Interviewer: The target is ejaculatory bulb-specific protein 3-like, from Agrilus: MANSTWVSFCIFFAVLTTIFAQHDIIARLQSINLDEVVNNDRLFNNFYKCLTDEGRCSKDAKSVKNLTIEIVKTKCSQCTDDEKSLIKKSLDLVKKRRPEQFKILSVKYDPEDVLDELKK

The starting nanobody, numbered sequentially along its chain, is: QVQLQESGGGLVQAGGSLRLSCAASGSIDSIYLMGWYRQAPGKEREFVAAISSYGKIEYADSVKGRFTISRDNAKNTVYLQMNSLKPEDTAVYYCAVDLNQFTFKYYWGQGTQVTVSS

Here is the predicted structure of the unmutated complex.
Amino acid sequence: MANSTWVSFCIFFAVLTTIFAQHDIIARLQSINLDEVVNNDRLFNNFYKCLTDEGRCSKDAKSVKNLTIEIVKTKCSQCTDDEKSLIKKSLDLVKKRRPEQFKILSVKYDPEDVLDELKK
Amino acid sequence: QVQLQESGGGLVQAGGSLRLSCAASGSIDSIYLMGWYRQAPGKEREFVAAISSYGKIEYADSVKGRFTISRDNAKNTVYLQMNSLKPEDTAVYYCAVDLNQFTFKYYWGQGTQVTVSS
């Protein structure tokens, strides 16, 4: 019953699904023009209201919200260096342009500063 | 399910201090996030300070260094020590709590008036 072939298959499948999830993270972030969002008050306000459950979520805002939750819950344990760099760049942009809203989102979503570690 | 009672508001001269308290009651197992917001007449409600159950604290830039937030988990109570008060701090101060990290359901208090005279 302890056939190493079955255990190896389960481990391989789990690793494969994790790799696809990481590629999905990069694609999701690259598909969003965050620079445009943070520089437009109307676009950012709609994005922010989605993240704080005060309004409807556009496709892009919902994707970022779900991604943030996933990264925080997993502590970015499966993130590649390229993924960490892209996430860090994105966070630095929001923090620079929307510092007060960033504080609110940070205390709510990231109480253990998982995302701050990525900023390094 | 959760009820919030603020206290400690009032009238104070500029440069003075006030301490706000907010006690949460009802069907509460634990509280993840506790915080303070304020609303001046004709303005939107704005963030003041928040403290998570992990101890992470954030302040609005306008109050940082003057206000201190703290919580007593045994009493389900959050406090806001307000020092060096300015007339622009005049507002209704609202207590807010959220029981969970990833599901936004804020419970709000009724508010307590803080008036800072020049």
């Amino acid at each position: 019953m302890a056939n190493s072939t079955w255990v190896s298959f389960c481990i391989f499948f789990a690793v494969l699904t994790t790799i696809f999830a990481q590629h999905d993270i990069i694609a999701r972030l690259q598909s969003i023009n965050l620079d445009e969002v943070v520089n437009n008050d109307r676009l950012f306000n709609n994005f922010y209201k989605c993240l704080t459950d005060e309004g409807r979520c556009s496709k892009d805002a919902k994707s970022v919200k779900n991604l943030t939750i996933e990264i925080v819950k997993t502590k970015c344990s499966q993130c590649t260096d390229d993924e960490k760099s892209l996430i860090k760049k994105s966070l630095d942009l929001v923090k620079k342009r929307r510092p007060e809203q960033f504080k609110i989102l940070s205390v709510k979503y990231d109480p253990e500063d998982v995302l701050d570690e990525l900023k390094k | 399910q959760v009820q919030l009672q603020e206290s400690g508001g009032g009238l104070v001269q500029a440069g003075g201090s006030l301490r706000l308290s907010c006690a949460a009651s009802g069907s509460i197992d634990s509280i993840y996030l506790m915080g303070w917001y304020r609303q001046a007449p004709g303005k939107e409600r704005e963030f003041v300070a928040a403290i998570s159950s992990y101890g992470k604290i954030e302040y609005a830039d306008s109050v940082k260094g003057r206000f201190t937030i703290s919580r007593d988990n045994a009493k389900n109570t959050v406090y806001l020590q307000m020092n060096s008060l300015k007339p622009e701090d005049t507002a209704v101060y609202y207590c807010a709590v959220d029981l969970n990290q990833f599901t936004f359901k804020y419970y709000w208090g009724q508010g307590t008036q803080v008036t800072v005279s020049s």

Designer: All structures here are computed, so every binding effect is a prediction, not a measurement.

Interviewer: Which way does affinity move with T103N+F104W, in the binder's CDR3?

Designer: Upward, by prediction, making this the incumbent. Trp104 keeps phenylalanine's packing on target Leu51, Thr52, Lys108 and Tyr109, adds Asp53, Ile104 and Leu105, and hydrogen-bonds to Tyr109 and the Leu51 backbone. The larger ring plausibly fills this patch better, but binder Asn103 also gains a backbone bond to target Lys108, so credit is uncertain.

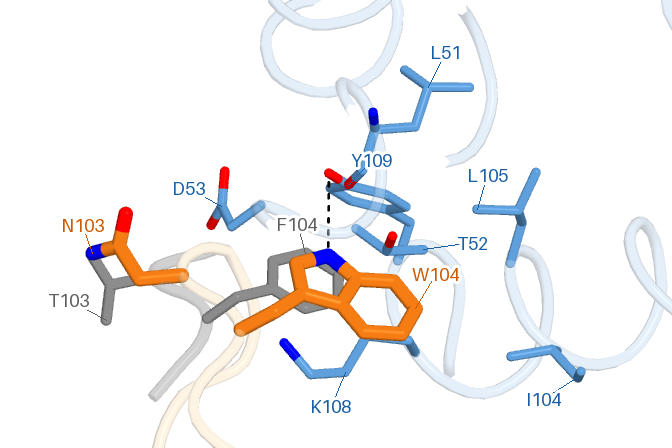
T103N+F104W, with old side chains gray, new ones orange, and target residues including Leu51, Lys108 and Tyr109 blue. Only one of the repeated predictions is pictured each time, with dashes for its possible hydrogen bonds; the text follows the consensus of the predictions, so the two can differ.

Interviewer: Does Q101V+F102Y make the binder more or less sticky?

Designer: Far less, in the prediction, with no reliable pose. The incumbent's Gln101 hydrogen-bonds to target Lys108 and Tyr109, while its Phe102 rests against target Ile69, Val72, Lys73 and Tyr109. Valine cannot make side-chain hydrogen bonds, but either CDR3 substitution could be responsible.

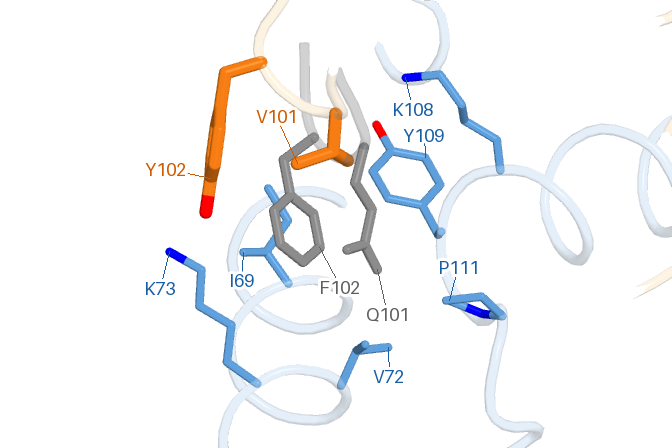
Q101V+F102Y laid onto the earlier pose, with target Ile69, Val72 and Tyr109.

Interviewer: Would I regret ordering Y32N+F102L?

Designer: Probably; predicted binding is much worse, and the pose is uncertain. Two binder rings disappear together: Phe102, and CDR1's Tyr32, which lies against target Lys108 and Pro111. Smaller replacements may cover those surfaces poorly.

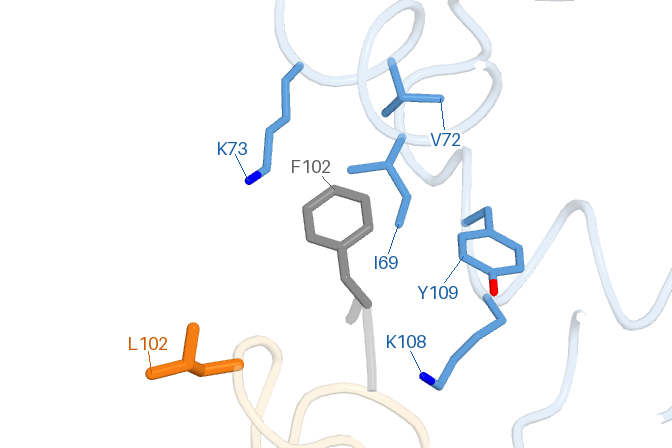
F102L laid onto the earlier pose, with target Ile69, Val72 and Tyr109.

Interviewer: Would N100R+N103T outcompete the incumbent?

Designer: Plausibly yes; predicted binding improves, and both substitutions carry forward, restoring the original Thr103. Both CDR3 positions bond through their backbones to target Lys108 before and after, so the contacts don't explain the gain.

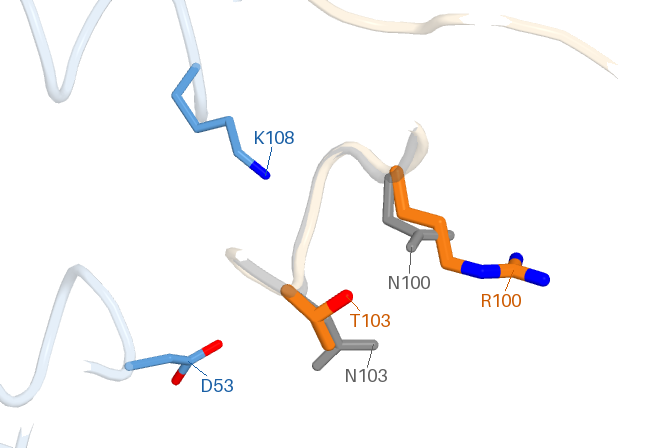
N100R+N103T with target Asp53 and Lys108.

Interviewer: Where does affinity go with S52N, in CDR2?

Designer: Upward in the model, so it joins the incumbent. Binder Ser52 only grazes target Val107 and Pro111. Asparagine nestles against Val107 and hydrogen-bonds to its backbone, apparently supplying the reach serine lacks.

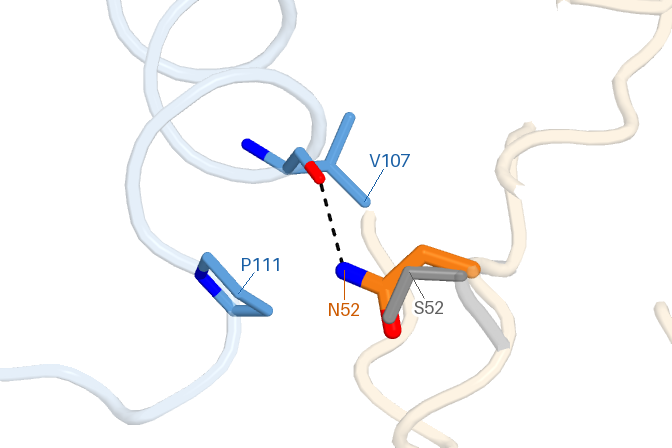
S52N with target Val107 and Pro111.

Interviewer: How does stickiness change with T103G+W104L?

Designer: It is predicted to fall sharply. Both new residues merely brush target Asp53; tryptophan's network and threonine's backbone bond to target Lys108 are gone. Leucine offers less surface, and glycine may loosen the loop.

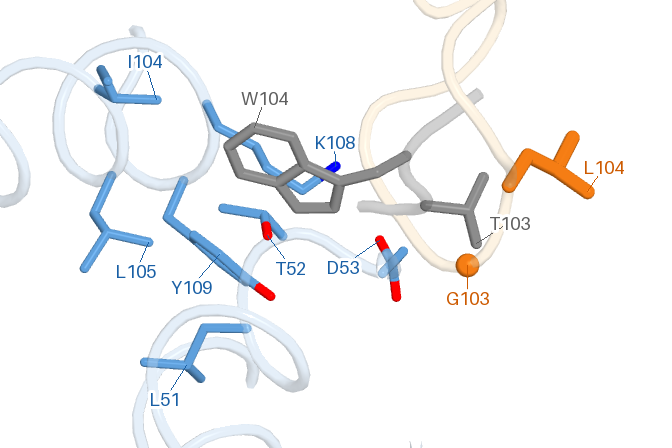
T103G+W104L with target Leu51, Asp53 and Lys108.

Interviewer: Is Y32R an order I'd regret?

Designer: Probably; modelled binding is far worse. Binder Tyr32 covers target Lys108 and Pro111 and bonds to the Lys108 backbone, whereas arginine finds no lasting contact. A flexible positive chain likely suits this lysine and proline less than a flat ring does.

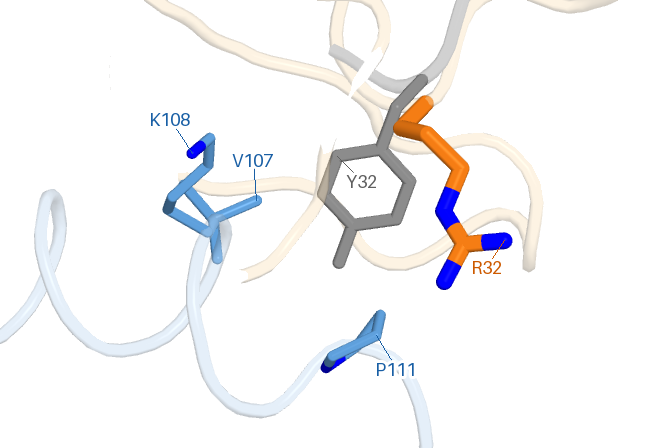
Y32R with target Val107, Lys108 and Pro111.

Interviewer: Would L33M+W104F beat the incumbent to the target?

Designer: No, it is expected to lose. In CDR1, Met33 touches target Val107 and Lys108 just as leucine does. Binder Phe104 gives up tryptophan's side-chain hydrogen bonds and its packing against target Asp53, Ile104 and Leu105. That looks the likelier cause, though this round doesn't isolate it.

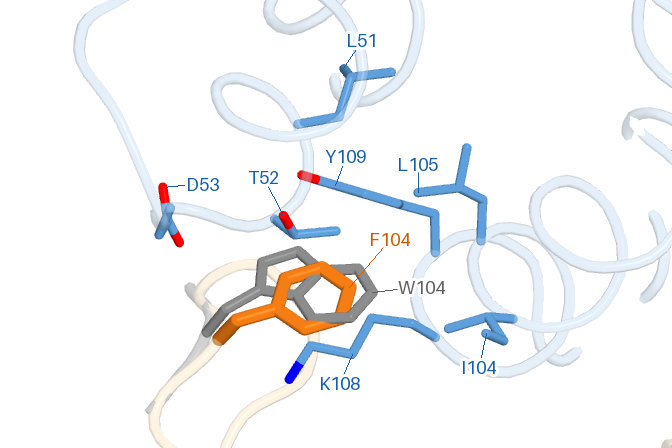
W104F with target Leu51, Ile104, Leu105 and Tyr109.

Interviewer: Which direction does N52W+Y54H take affinity?

Designer: Steeply downward, by prediction, without a trustworthy pose. In the incumbent's CDR2, Asn52 bonds to target Val107, and Tyr54 leans on target Pro111 and Glu112. Tryptophan may be too bulky, or histidine may cover too little.

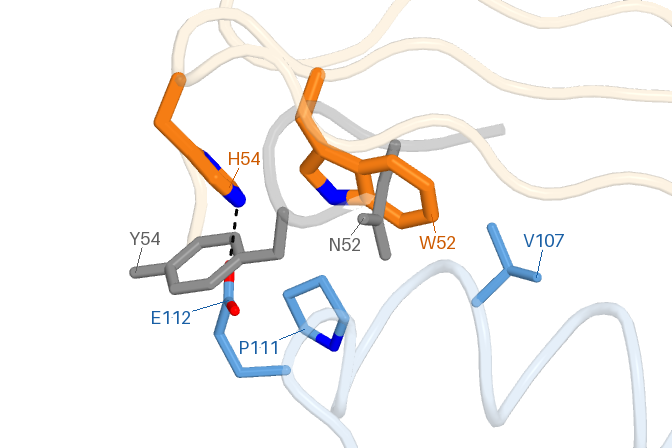
N52W+Y54H with target Val107, Pro111 and Glu112.

Interviewer: Is the binder more or less sticky with E58W+F102I?

Designer: Much less, as computed, and no convincing arrangement emerges. CDR2's Glu58 normally sits against target Lys103 and Val107, where tryptophan might crowd. Isoleucine also removes the binder's Phe102 ring, so the causes are entangled.

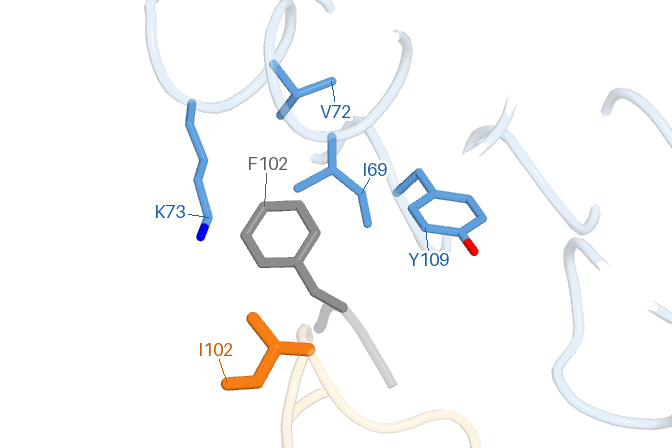
F102I laid onto the earlier pose, with target Ile69, Val72, Lys73 and Tyr109.

Interviewer: Would I be sorry to order A50D+Y54L?

Designer: Probably; predicted binding drops heavily, leaving the pose unresolved. CDR2's Ala50 touches target Val107, an unfavorable neighbor for a buried charge. Losing the binder's Tyr54 ring beside target Pro111 could also contribute.

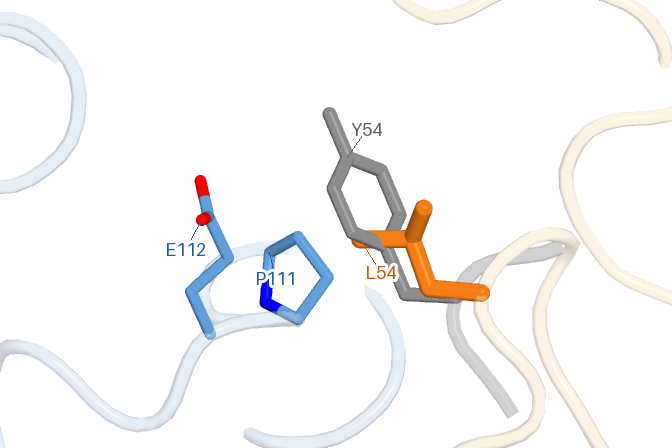
Y54L laid onto the earlier pose, with target Pro111 and Glu112.

Interviewer: Could L33A+A50V outcompete the incumbent?

Designer: No, it is predicted to lose badly. Binder Val50 still meets target Val107, but Ala33 loses leucine's hold on target Val107 and Lys108. Alanine seems too short, although valine's added bulk may matter too.

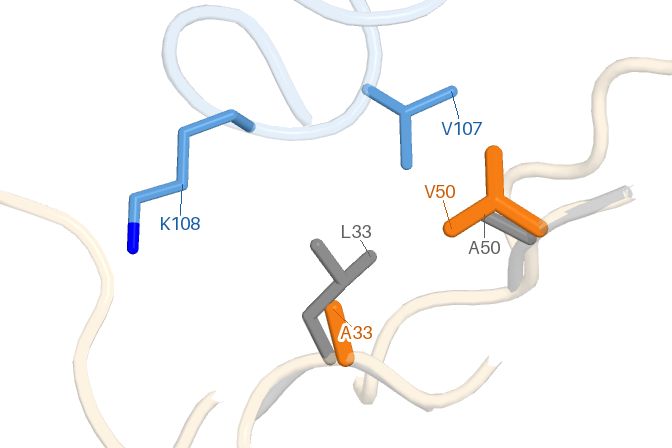
L33A+A50V with target Val107 and Lys108.

Interviewer: Which way does affinity move with N52Y?

Designer: Far downward in the model, with no dependable pose. Tyrosine replaces the compact amide that bonds to the target's Val107 backbone. Together with the earlier tryptophan variant, this suggests there is room for asparagine but not a large ring.

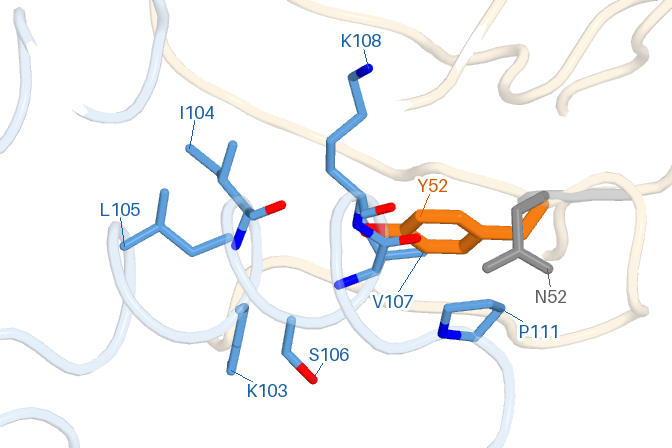
N52Y laid onto the earlier pose, with target Ser106, Val107 and Pro111.

Interviewer: What does F102A do to stickiness?

Designer: The predicted binder is far less sticky. Alanine keeps none of phenylalanine's contacts with target Ile69, Val72, Lys73 and Tyr109. Binder Trp104 also loses packing against target Leu51 and Leu105, so the Phe102 ring may help seat the loop.

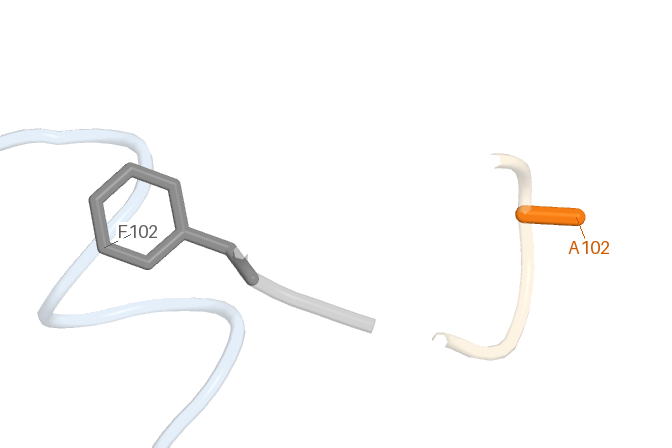
F102A, with the old binder laid onto the new pose and no target residues drawn.

Interviewer: Would I regret ordering F102Y alone?

Designer: Not really; predicted binding is about the same, and the incumbent stays. Tyrosine keeps contact with target Ile69 and Lys73, though not Val72 or Tyr109, so an aromatic ring may suffice. That casts suspicion on Q101V in the earlier pairing, although the background has since changed.

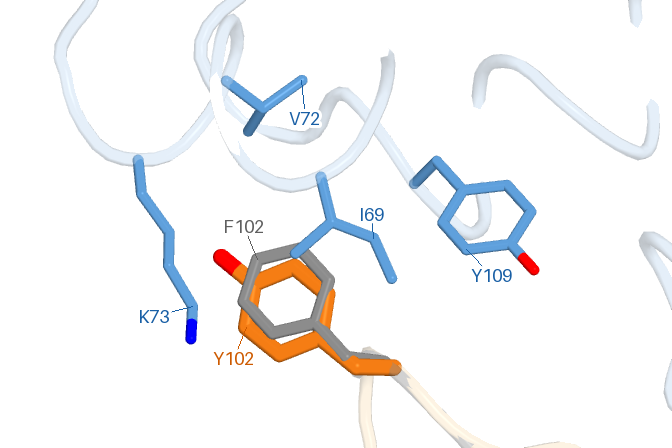
F102Y with target Ile69, Val72, Lys73 and Tyr109.

Interviewer: Would Q101E+W104F win against the incumbent?

Designer: No, it is expected to lose by a wide margin. Binder Glu101 loses glutamine's bonds to target Lys108 and Tyr109, while Phe104 lacks tryptophan's contacts with target Leu51, Ile104 and Leu105. Glutamate's side chain cannot donate a hydrogen bond to a backbone carbonyl, which may compound the effect of the smaller ring.

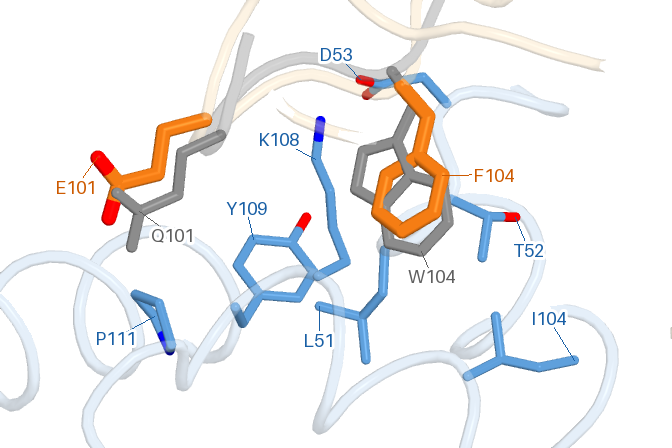
Q101E+W104F with target Leu51, Lys108, Tyr109 and Pro111.

Interviewer: Where does T103N+W104M send affinity?

Designer: Sharply downward, by prediction. Binder Met104 only skims target Thr52 and Asp53, and position 103's backbone bond shifts from target Lys108 to Asp53. Binder Asn103 appears in an improved design alongside tryptophan, so losing the rigid ring is the likelier explanation.

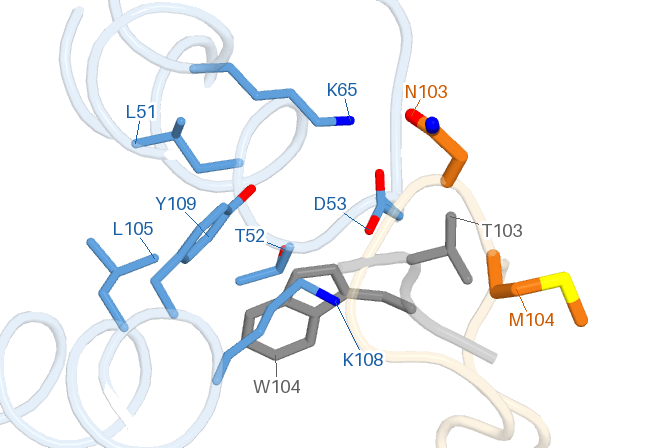
T103N+W104M with target Thr52, Asp53 and Lys108.

Interviewer: Which design is best overall?

Designer: The incumbent, S52N+N100R+F104W, has a confidently modelled interface and is predicted to bind far better than the start: QVQLQESGGGLVQAGGSLRLSCAASGSIDSIYLMGWYRQAPGKEREFVAAINSYGKIEYADSVKGRFTISRDNAKNTVYLQMNSLKPEDTAVYYCAVDLRQFTWKYYWGQGTQVTVSS

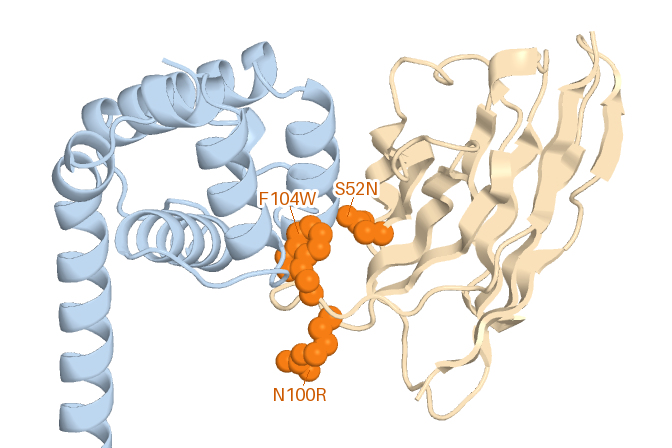
The whole final complex, target pale blue and binder pale orange, with the S52N+N100R+F104W side chains as orange spheres.

Interviewer: What does this target want from a binder?

Designer: The predictions favor surrounding the helix end at target Val107, Lys108 and Tyr109, along with nearby Pro111. In the binder's CDR3, they favor tryptophan at 104 for broad packing and hydrogen bonds, phenylalanine or tyrosine at 102 against target Ile69 and Lys73, and probably glutamine at 101 as a donor. Arg100 stays, though its contribution is unexplained.

In CDR1 and CDR2, they favor Tyr32's ring and Asn52's compact amide. Paired substitutions more tentatively support a sizeable hydrophobic residue at 33, a small uncharged one at 50, and tyrosine at 54. Salt bridges from binder Lys56, Asp61 and Asp98 to target Asp113, Lys103 and Lys108, respectively, remain untested.

On the binder, the predictions argue against shrinking Trp104, removing the ring at 102, placing arginine at 32, or putting a bulky aromatic at 52.